Target, a putative GIY-YIG endonuclease from unclassified viruses (possibly one domain of it): MSTKAQYSVYCLKRVDIDGHAANRRKTYVGCTNNLKKRLREHNGEITGGAKSTRGGSWKFMFYVTGFPSRETALSCEKRFHLLRTRDRARGLVTVLSKDRWPRSRGKADIIPSDFDLVLYCNAKDFEGLEIPPYVTVHDLALK

Starting design, a 76-residue minibinder: MSADEVIEAAAEEFLRILEANDVDEDDRENIYYYAYQTAENYQDLVSDNGEELSEDELQDFAVDVLDDADELFAQQ

Computed backbone of the complex, before any changes:
Amino acid sequence: MSTKAQYSVYCLKRVDIDGHAANRRKTYVGCTNNLKKRLREHNGEITGGAKSTRGGSWKFMFYVTGFPSRETALSCEKRFHLLRTRDRARGLVTVLSKDRWPRSRGKADIIPSDFDLVLYCNAKDFEGLEIPPYVTVHDLALK
Amino acid sequence: MSADEVIEAAAEEFLRILEANDVDEDDRENIYYYAYQTAENYQDLVSDNGEELSEDELQDFAVDVLDDADELFAQQ
Repeated sequence: MSTKAQYSVYCLKRVDIDGHAANRRKTYVGCTNNLKKRLREHNGEITGGAKSTRGGSWKFMFYVTGFPSRETALSCEKRFHLLRTRDRARGLVTVLSKDRWPRSRGKADIIPSDFDLVLYCNAKDFEGLEIPPYVTVHDLALK
Repeated sequence: MSADEVIEAAAEEFLRILEANDVDEDDRENIYYYAYQTAENYQDLVSDNGEELSEDELQDFAVDVLDDADELFAQQ
């Protein structure tokens, strides 16, 4: 709803790795209703970060805003992870391109094109990908 | 078994696997790996004619397992 915090699905990239550092986790995907606070948590500036991001320095690679509820953002995040791909931009486009995200127990399908989703990214990271027309695209605002 | 009963059984097994492997609640990649594996192990109980689910169907089933596990956890 327009008067409540909206939920976002985001992808972080690790930025404290030079070309010589061995680091097993170079990206992190999650969801939140407060992108700015969540980034500070992952960077260890405040309590609440994830164990897998501990000790690293992180910036947004991209984030999608406009999910109307935690459940809808979580459905996107879960489907994103279940693609089992490290090509994060392609994975996001795959999930957002689905017509519906089915739910069990008689619940209605989630129809992502009903949402006013906005993708914030660097255009080069999505080069060659066809972002669905219902998604508005902007340059990355939060760093 | 009905589809809902299969989902519940898979969700209970998924939660047991997370506990047995001491999976950290913030280790999202491993959580989703085990959810996918549990869905693969239970897929023949939800598929038509016992055939393997398509990749999209398996992902949908794994989401169902995750959603049901979230509900079971919230009840505790």

Nothing here was measured; all structures and effects on binding are computed predictions.

## Candidate 1

Y32A+V63Q+L66Q — predicted effect: strongly unfavorable for binding. No reliable pose emerged. Binder Y32, on helix 2, had hydrogen-bonded to target E77 and rested against K78 and H81, while V63 and L66, on helix 3, had covered target R79 and K78. Losing so much nonpolar surface probably hurt, but no single mutation could be blamed.

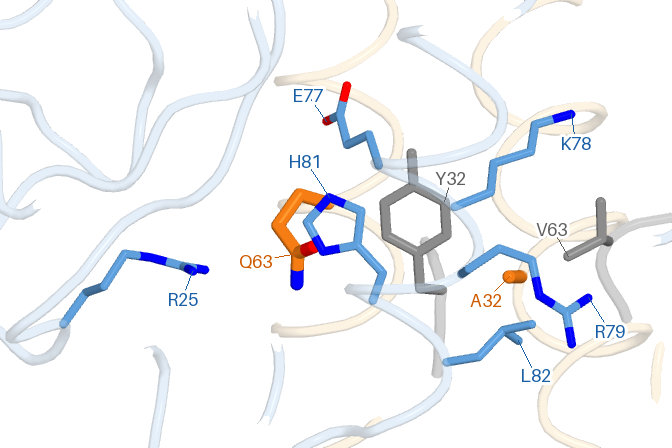
Y32A and V63Q near target E77, K78, R79 and H81, with old side chains gray, new ones orange and target residues blue. In every panel, a dashed line is a polar contact in that particular model; only those that persist from model to model count as bonds in the text.

## Candidate 2

Relative to the starting design, Y32F was predicted to be neutral for binding. Phenylalanine kept the packing against target K78 and H81 but lacked the hydroxyl that had bonded to E77, so that bond appeared dispensable.

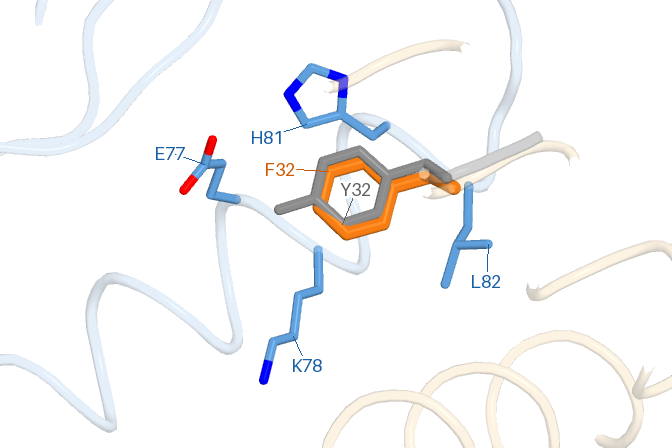
Y32F beside target E77, K78 and H81.

## Candidate 3

With the starting design as the baseline, Y32D left predicted affinity about level. Aspartate retained only the contact with target H81. Elsewhere, binder D4 and E8 gained polar contacts with target R105, while E29 lost its salt bridge to R88. Even the ring seemed replaceable, and the starting design remained the current lead.

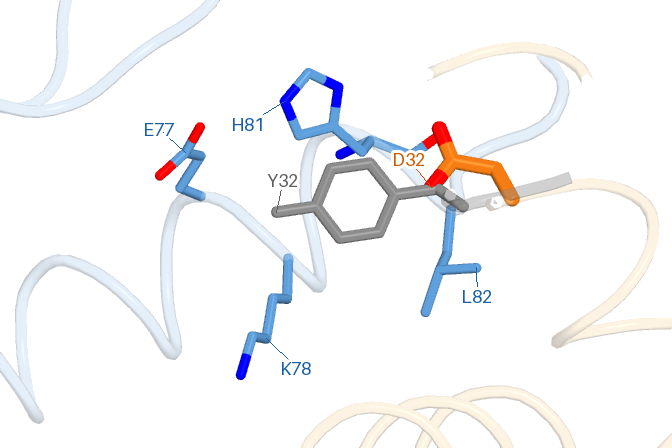
Y32D beside target E77, K78 and H81.

## Candidate 4

When Y36R+N49K+D70A was introduced, modelled binding was essentially unchanged. On helix 2, binder Y36 had lain against target L82 and R84; arginine hydrogen-bonded to the L82 backbone but put positive charge beside R84. Loop position 49 made no lasting contact either way, and D70A removed a salt bridge from helix 3 to target K78. Gains and losses may have cancelled.

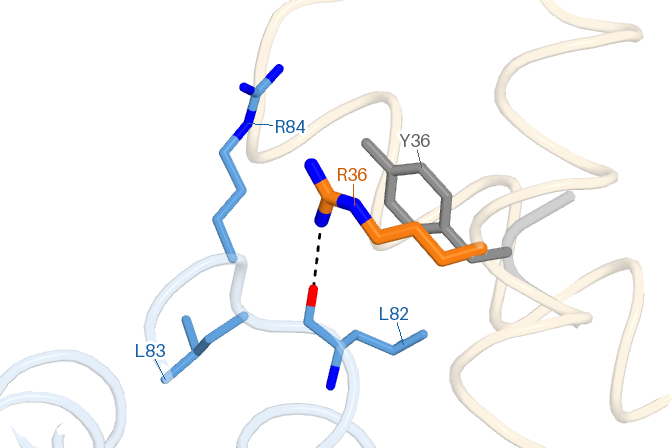
Y36R near target L82 and R84.

## Candidate 5

Following R28E+Y36E+E71D, the complex showed greatly improved predicted binding. On helix 2, binder R28 had paired with target E77. Glutamate instead formed a salt bridge with R25 and a hydrogen bond with Y28, despite sitting near the like-charged E77. Binder E36 traded tyrosine's packing for a salt bridge to target R84, and position 71 lost a faint contact with R105. Acids plausibly suited this basic surface, though the contributions were not separated. This became the current lead.

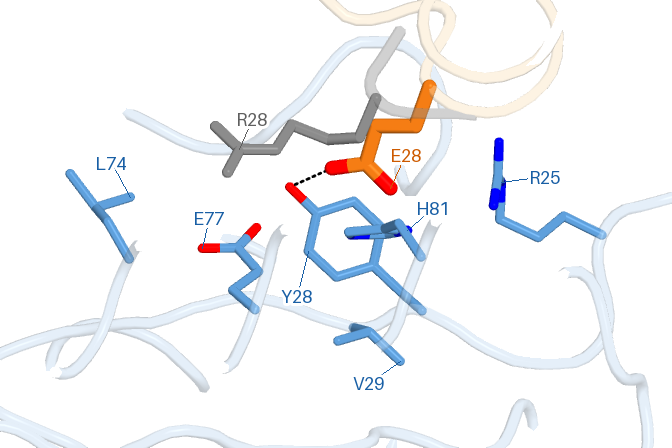
R28E among target R25, Y28, E77 and H81.

## Candidate 6

After V23T, the binder was expected to bind much as before. Neither valine nor the similarly sized threonine engaged the target from this loop position. Nearby binder D24 and D26 regained contacts with target K51 and A50, without evident benefit. The mutation was not kept.

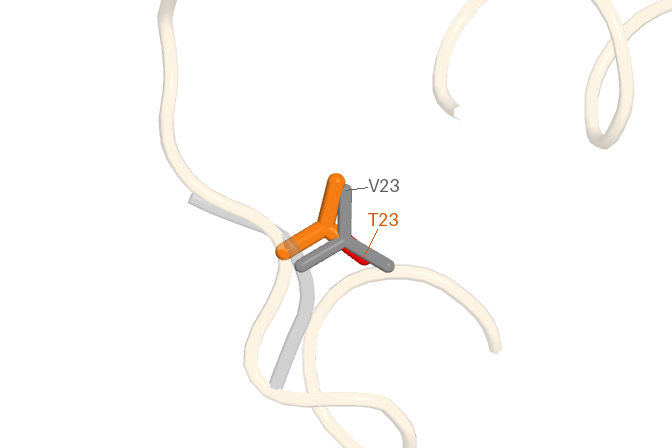
V23T, with no target residue close enough to be drawn.

## Candidate 7

E8V — predicted effect: unfavorable for binding. Both side chains only grazed target R105 from helix 1, so the contacts did not explain the decline. Removing an acid near a basic loop, or valine's poorer fit to a helix, may have contributed.

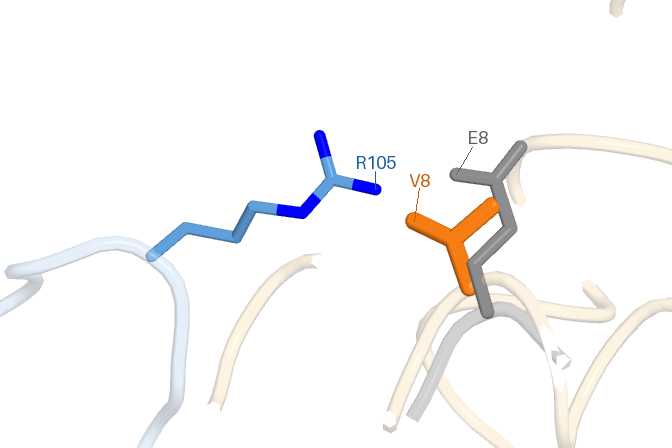
E8V near target R105.

## Candidate 8

Relative to the current lead, I7R was predicted to be highly detrimental to binding. Binder I7, on helix 1, had only brushed target S104, yet the mutant had no dependable pose. Arginine may have disturbed packing between the binder's helices or repelled the basic target loop.

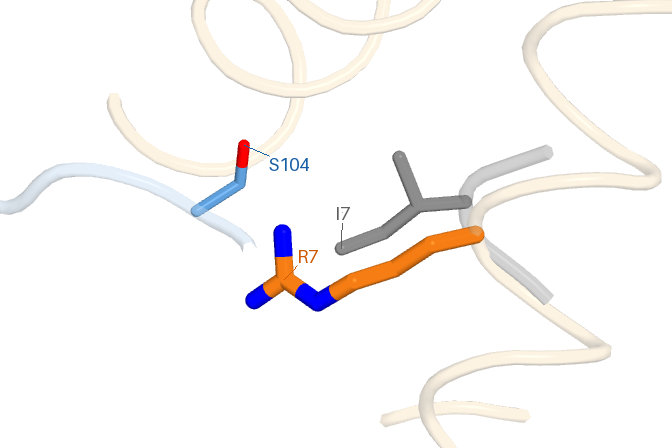
I7R near target S104.

## Candidate 9

With the current lead as the baseline, E36Q kept predicted affinity about the same. The salt bridge to target R84 gave way to faint contacts with L82 and R84. That bridge alone therefore seemed unlikely to explain candidate 5's gain. E36 was retained.

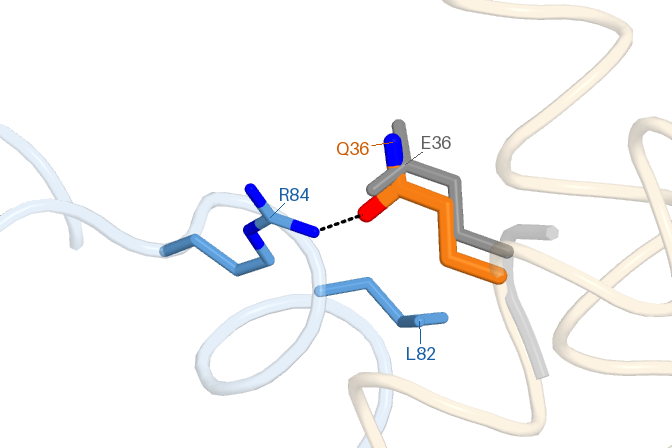
E36Q near target L82 and R84.

## Candidate 10

When E29Y was introduced into the current lead, modelled binding weakened. Binder E29, on helix 2, had been marginally in touch with target R25 and R86, whereas tyrosine lay against R84. The new packing may not have repaid the loss of negative charge among these arginines.

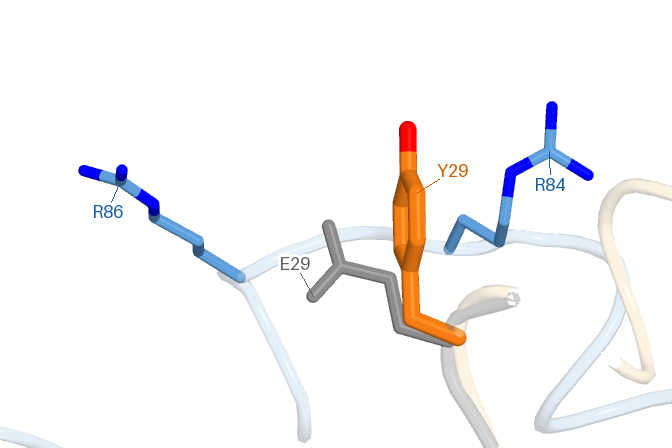
E29Y near target R84 and R86.

## Candidate 11

Following D60L, the complex showed severely impaired predicted binding. From helix 3, binder D60 had formed salt bridges with target R79 and K98 and touched P102. Leucine sustained none of these, and binder Q59 also lost its hydrogen bond to K98. A carboxylate between the two positive side chains appeared important.

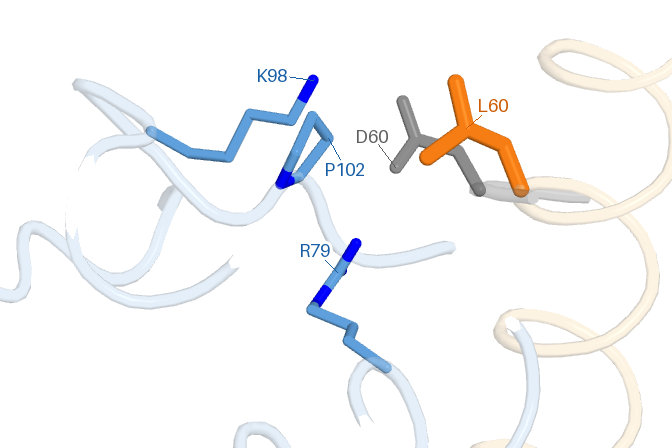
D60L near target R79, K98 and P102.

## Candidate 12

After D68Y, the binder was expected to bind tighter. On helix 3, a salt bridge to target R105 was replaced by tyrosine packing against it, and binder D71 took up the charge pairing. Binder Q59 also gained contacts with target R79. Arginine's flat, charged end can accommodate both a ring and an acid, which may explain the gain. This became the current lead.

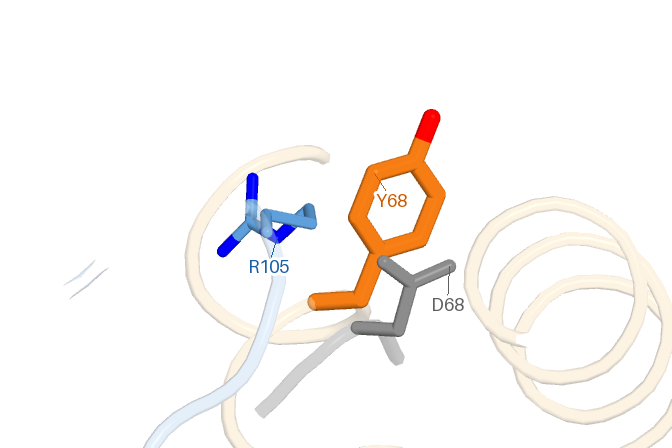
D68Y beside target R105.

## Candidate 13

D27Q+V63P+L66V — predicted effect: strongly unfavorable for binding. The complex could not be modelled with confidence. Binder D27, in a loop, had formed a salt bridge with target K51, while V63 and L66 had rested on R79 and K78. Proline, which interrupts backbone hydrogen bonding, could have distorted helix 3, but the other two mutations may also have hurt.

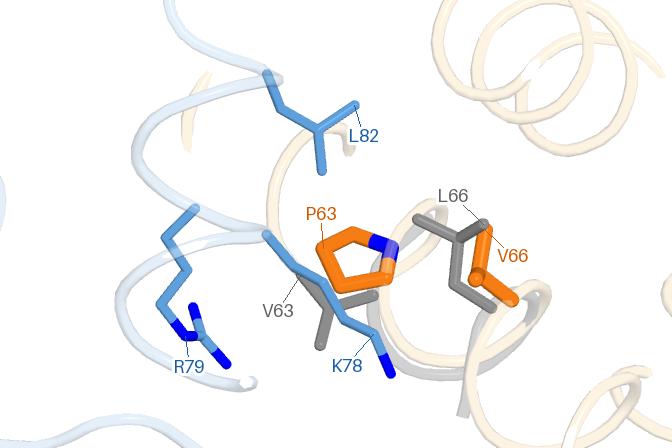
V63P and L66V, laid onto the earlier design's pose, near target K78, R79 and L82.

## Candidate 14

Relative to the current lead, D4Y was predicted to be highly detrimental to binding. On helix 1, aspartate had hydrogen-bonded to the backbone of target R105. Tyrosine still touched R105 but bonded to the G106 backbone instead, and the R105 salt bridge passed from binder D71 to E8. The bulkier, uncharged residue may have unsettled this arrangement, although the contacts hardly accounted for so large a loss.

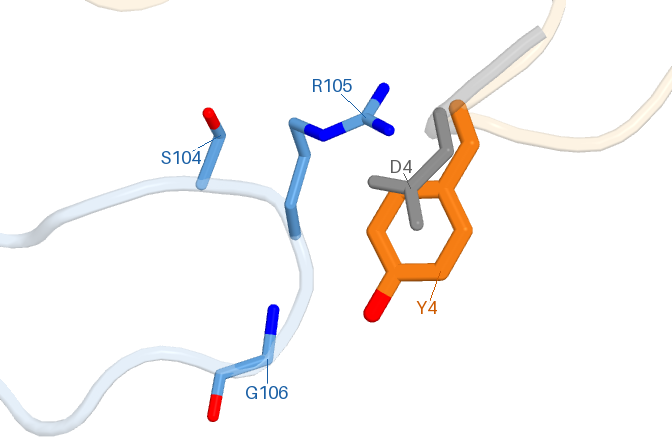
D4Y beside target R105 and G106.

## Candidate 15

With the current lead as the baseline, V63N sharply lowered predicted affinity. Valine had packed against target R79; with asparagine, no trustworthy pose remained. The hydrocarbon stem of that arginine probably needed a nonpolar partner. Changes at binder position 63 could thus have been enough to undo candidates 1 and 13.

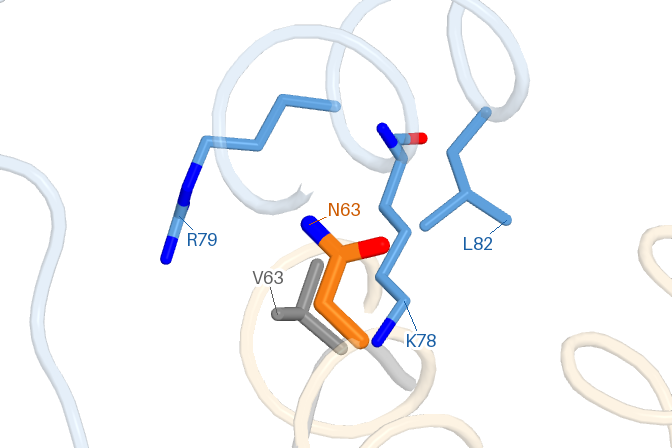
V63N, laid onto the earlier design's pose, near target K78, R79 and L82.

## Candidate 16

When Q59I was introduced into the current lead, modelled binding improved. On helix 3, glutamine had touched target R79 and L82 and hydrogen-bonded to the R79 backbone. Isoleucine gave up that bond but kept both contacts and added L83. Covering the two leucines with hydrocarbon apparently outweighed the polar interaction. This became the current lead.

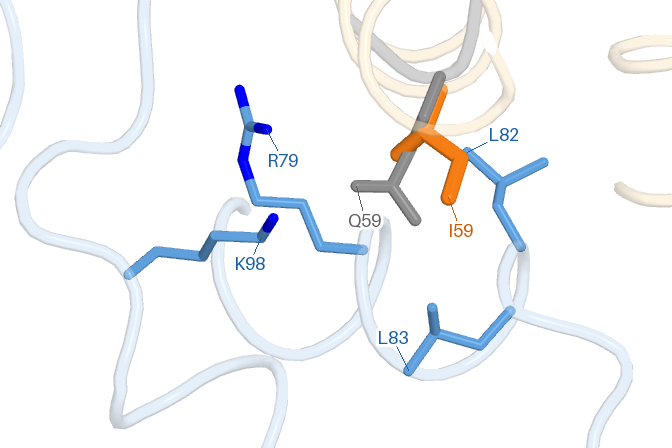
Q59I against target R79, L82 and L83.

## Candidate 17

Following D44L+I59Q+Y68D, the complex showed severely impaired predicted binding. Binder Q59 recovered hydrogen bonds to target R79 and K98 but lost L83, and D68 exchanged ring packing on R105 for a salt bridge. Binder D26 also lost its hold on target K51 and R54. Reversing two earlier gains probably explained much of the drop. Position 44, on helix 2, made no stable target contact, and its share was unknown.

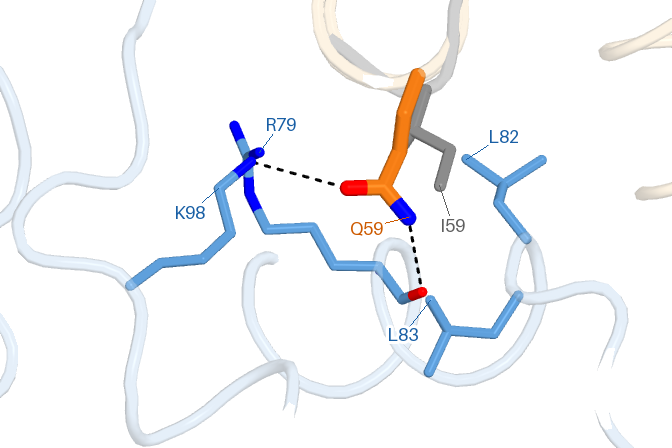
I59Q near target R79, L82, L83 and K98.

## Candidate 18

After D67N, the binder was expected to bind more loosely. The salt bridge from helix 3 to target K78 became a hydrogen bond, and binder V63 lost contact with that lysine. Since asparagine is nearly the same size as aspartate, the missing charge was the likely cause.

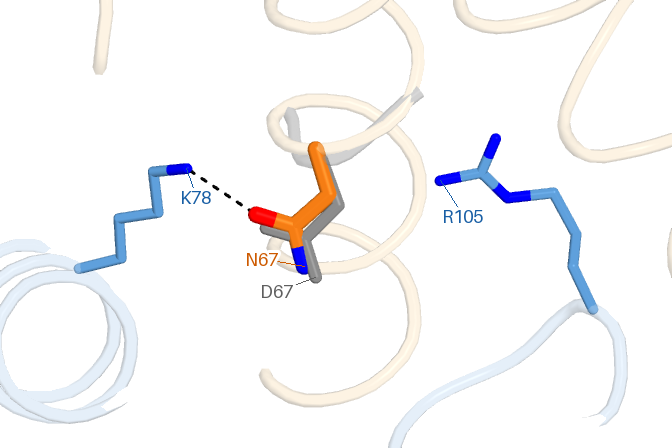
D67N near target K78 and R105.

## Final design

Candidate 16 was the best overall, carrying R28E+Y36E+Q59I+D68Y+E71D. It had a confidently modelled interface and was predicted to bind far better than the starting design.

Final sequence: MSADEVIEAAAEEFLRILEANDVDEDDEENIYYYAEQTAENYQDLVSDNGEELSEDELIDFAVDVLDYADDLFAQQ

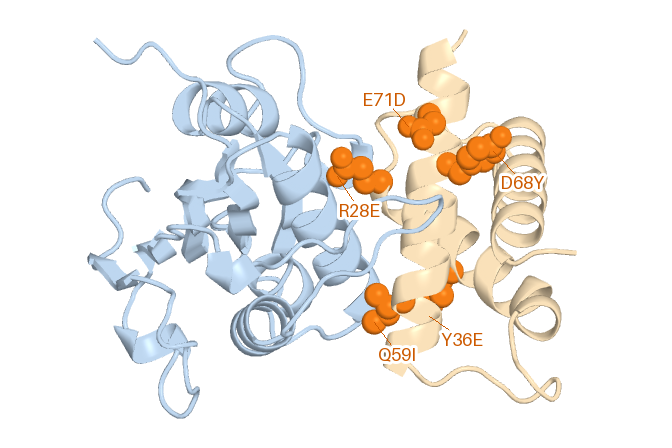
The final complex, with the target pale blue, the binder pale orange and side chains that differ from the start as orange spheres.

## What the target wants

The predictions favored a nonpolar patch on binder helix 3, bordered by acids. Binder I59, A62, V63 and L66 covered target L82, L83 and the stems of K78 and R79, with the clearest support for isoleucine at 59 and valine at 63. Around them, binder D60 paired with target R79, and D67 with K78. At target R105, the preferred arrangement was tyrosine at binder position 68, with D71 pairing the charge and D4 holding the backbone.

On helix 2, E28 and E36 faced target Y28 and R84, but their benefit was seen only together with E71D. Binder positions 23, 32 and 36 tolerated the single substitutions tried.

The predictions argued against polar residues or proline at binder position 63, arginine at 7, and removing the acids at 4, 8, 29, 60 or 67, even where those acids made little direct contact.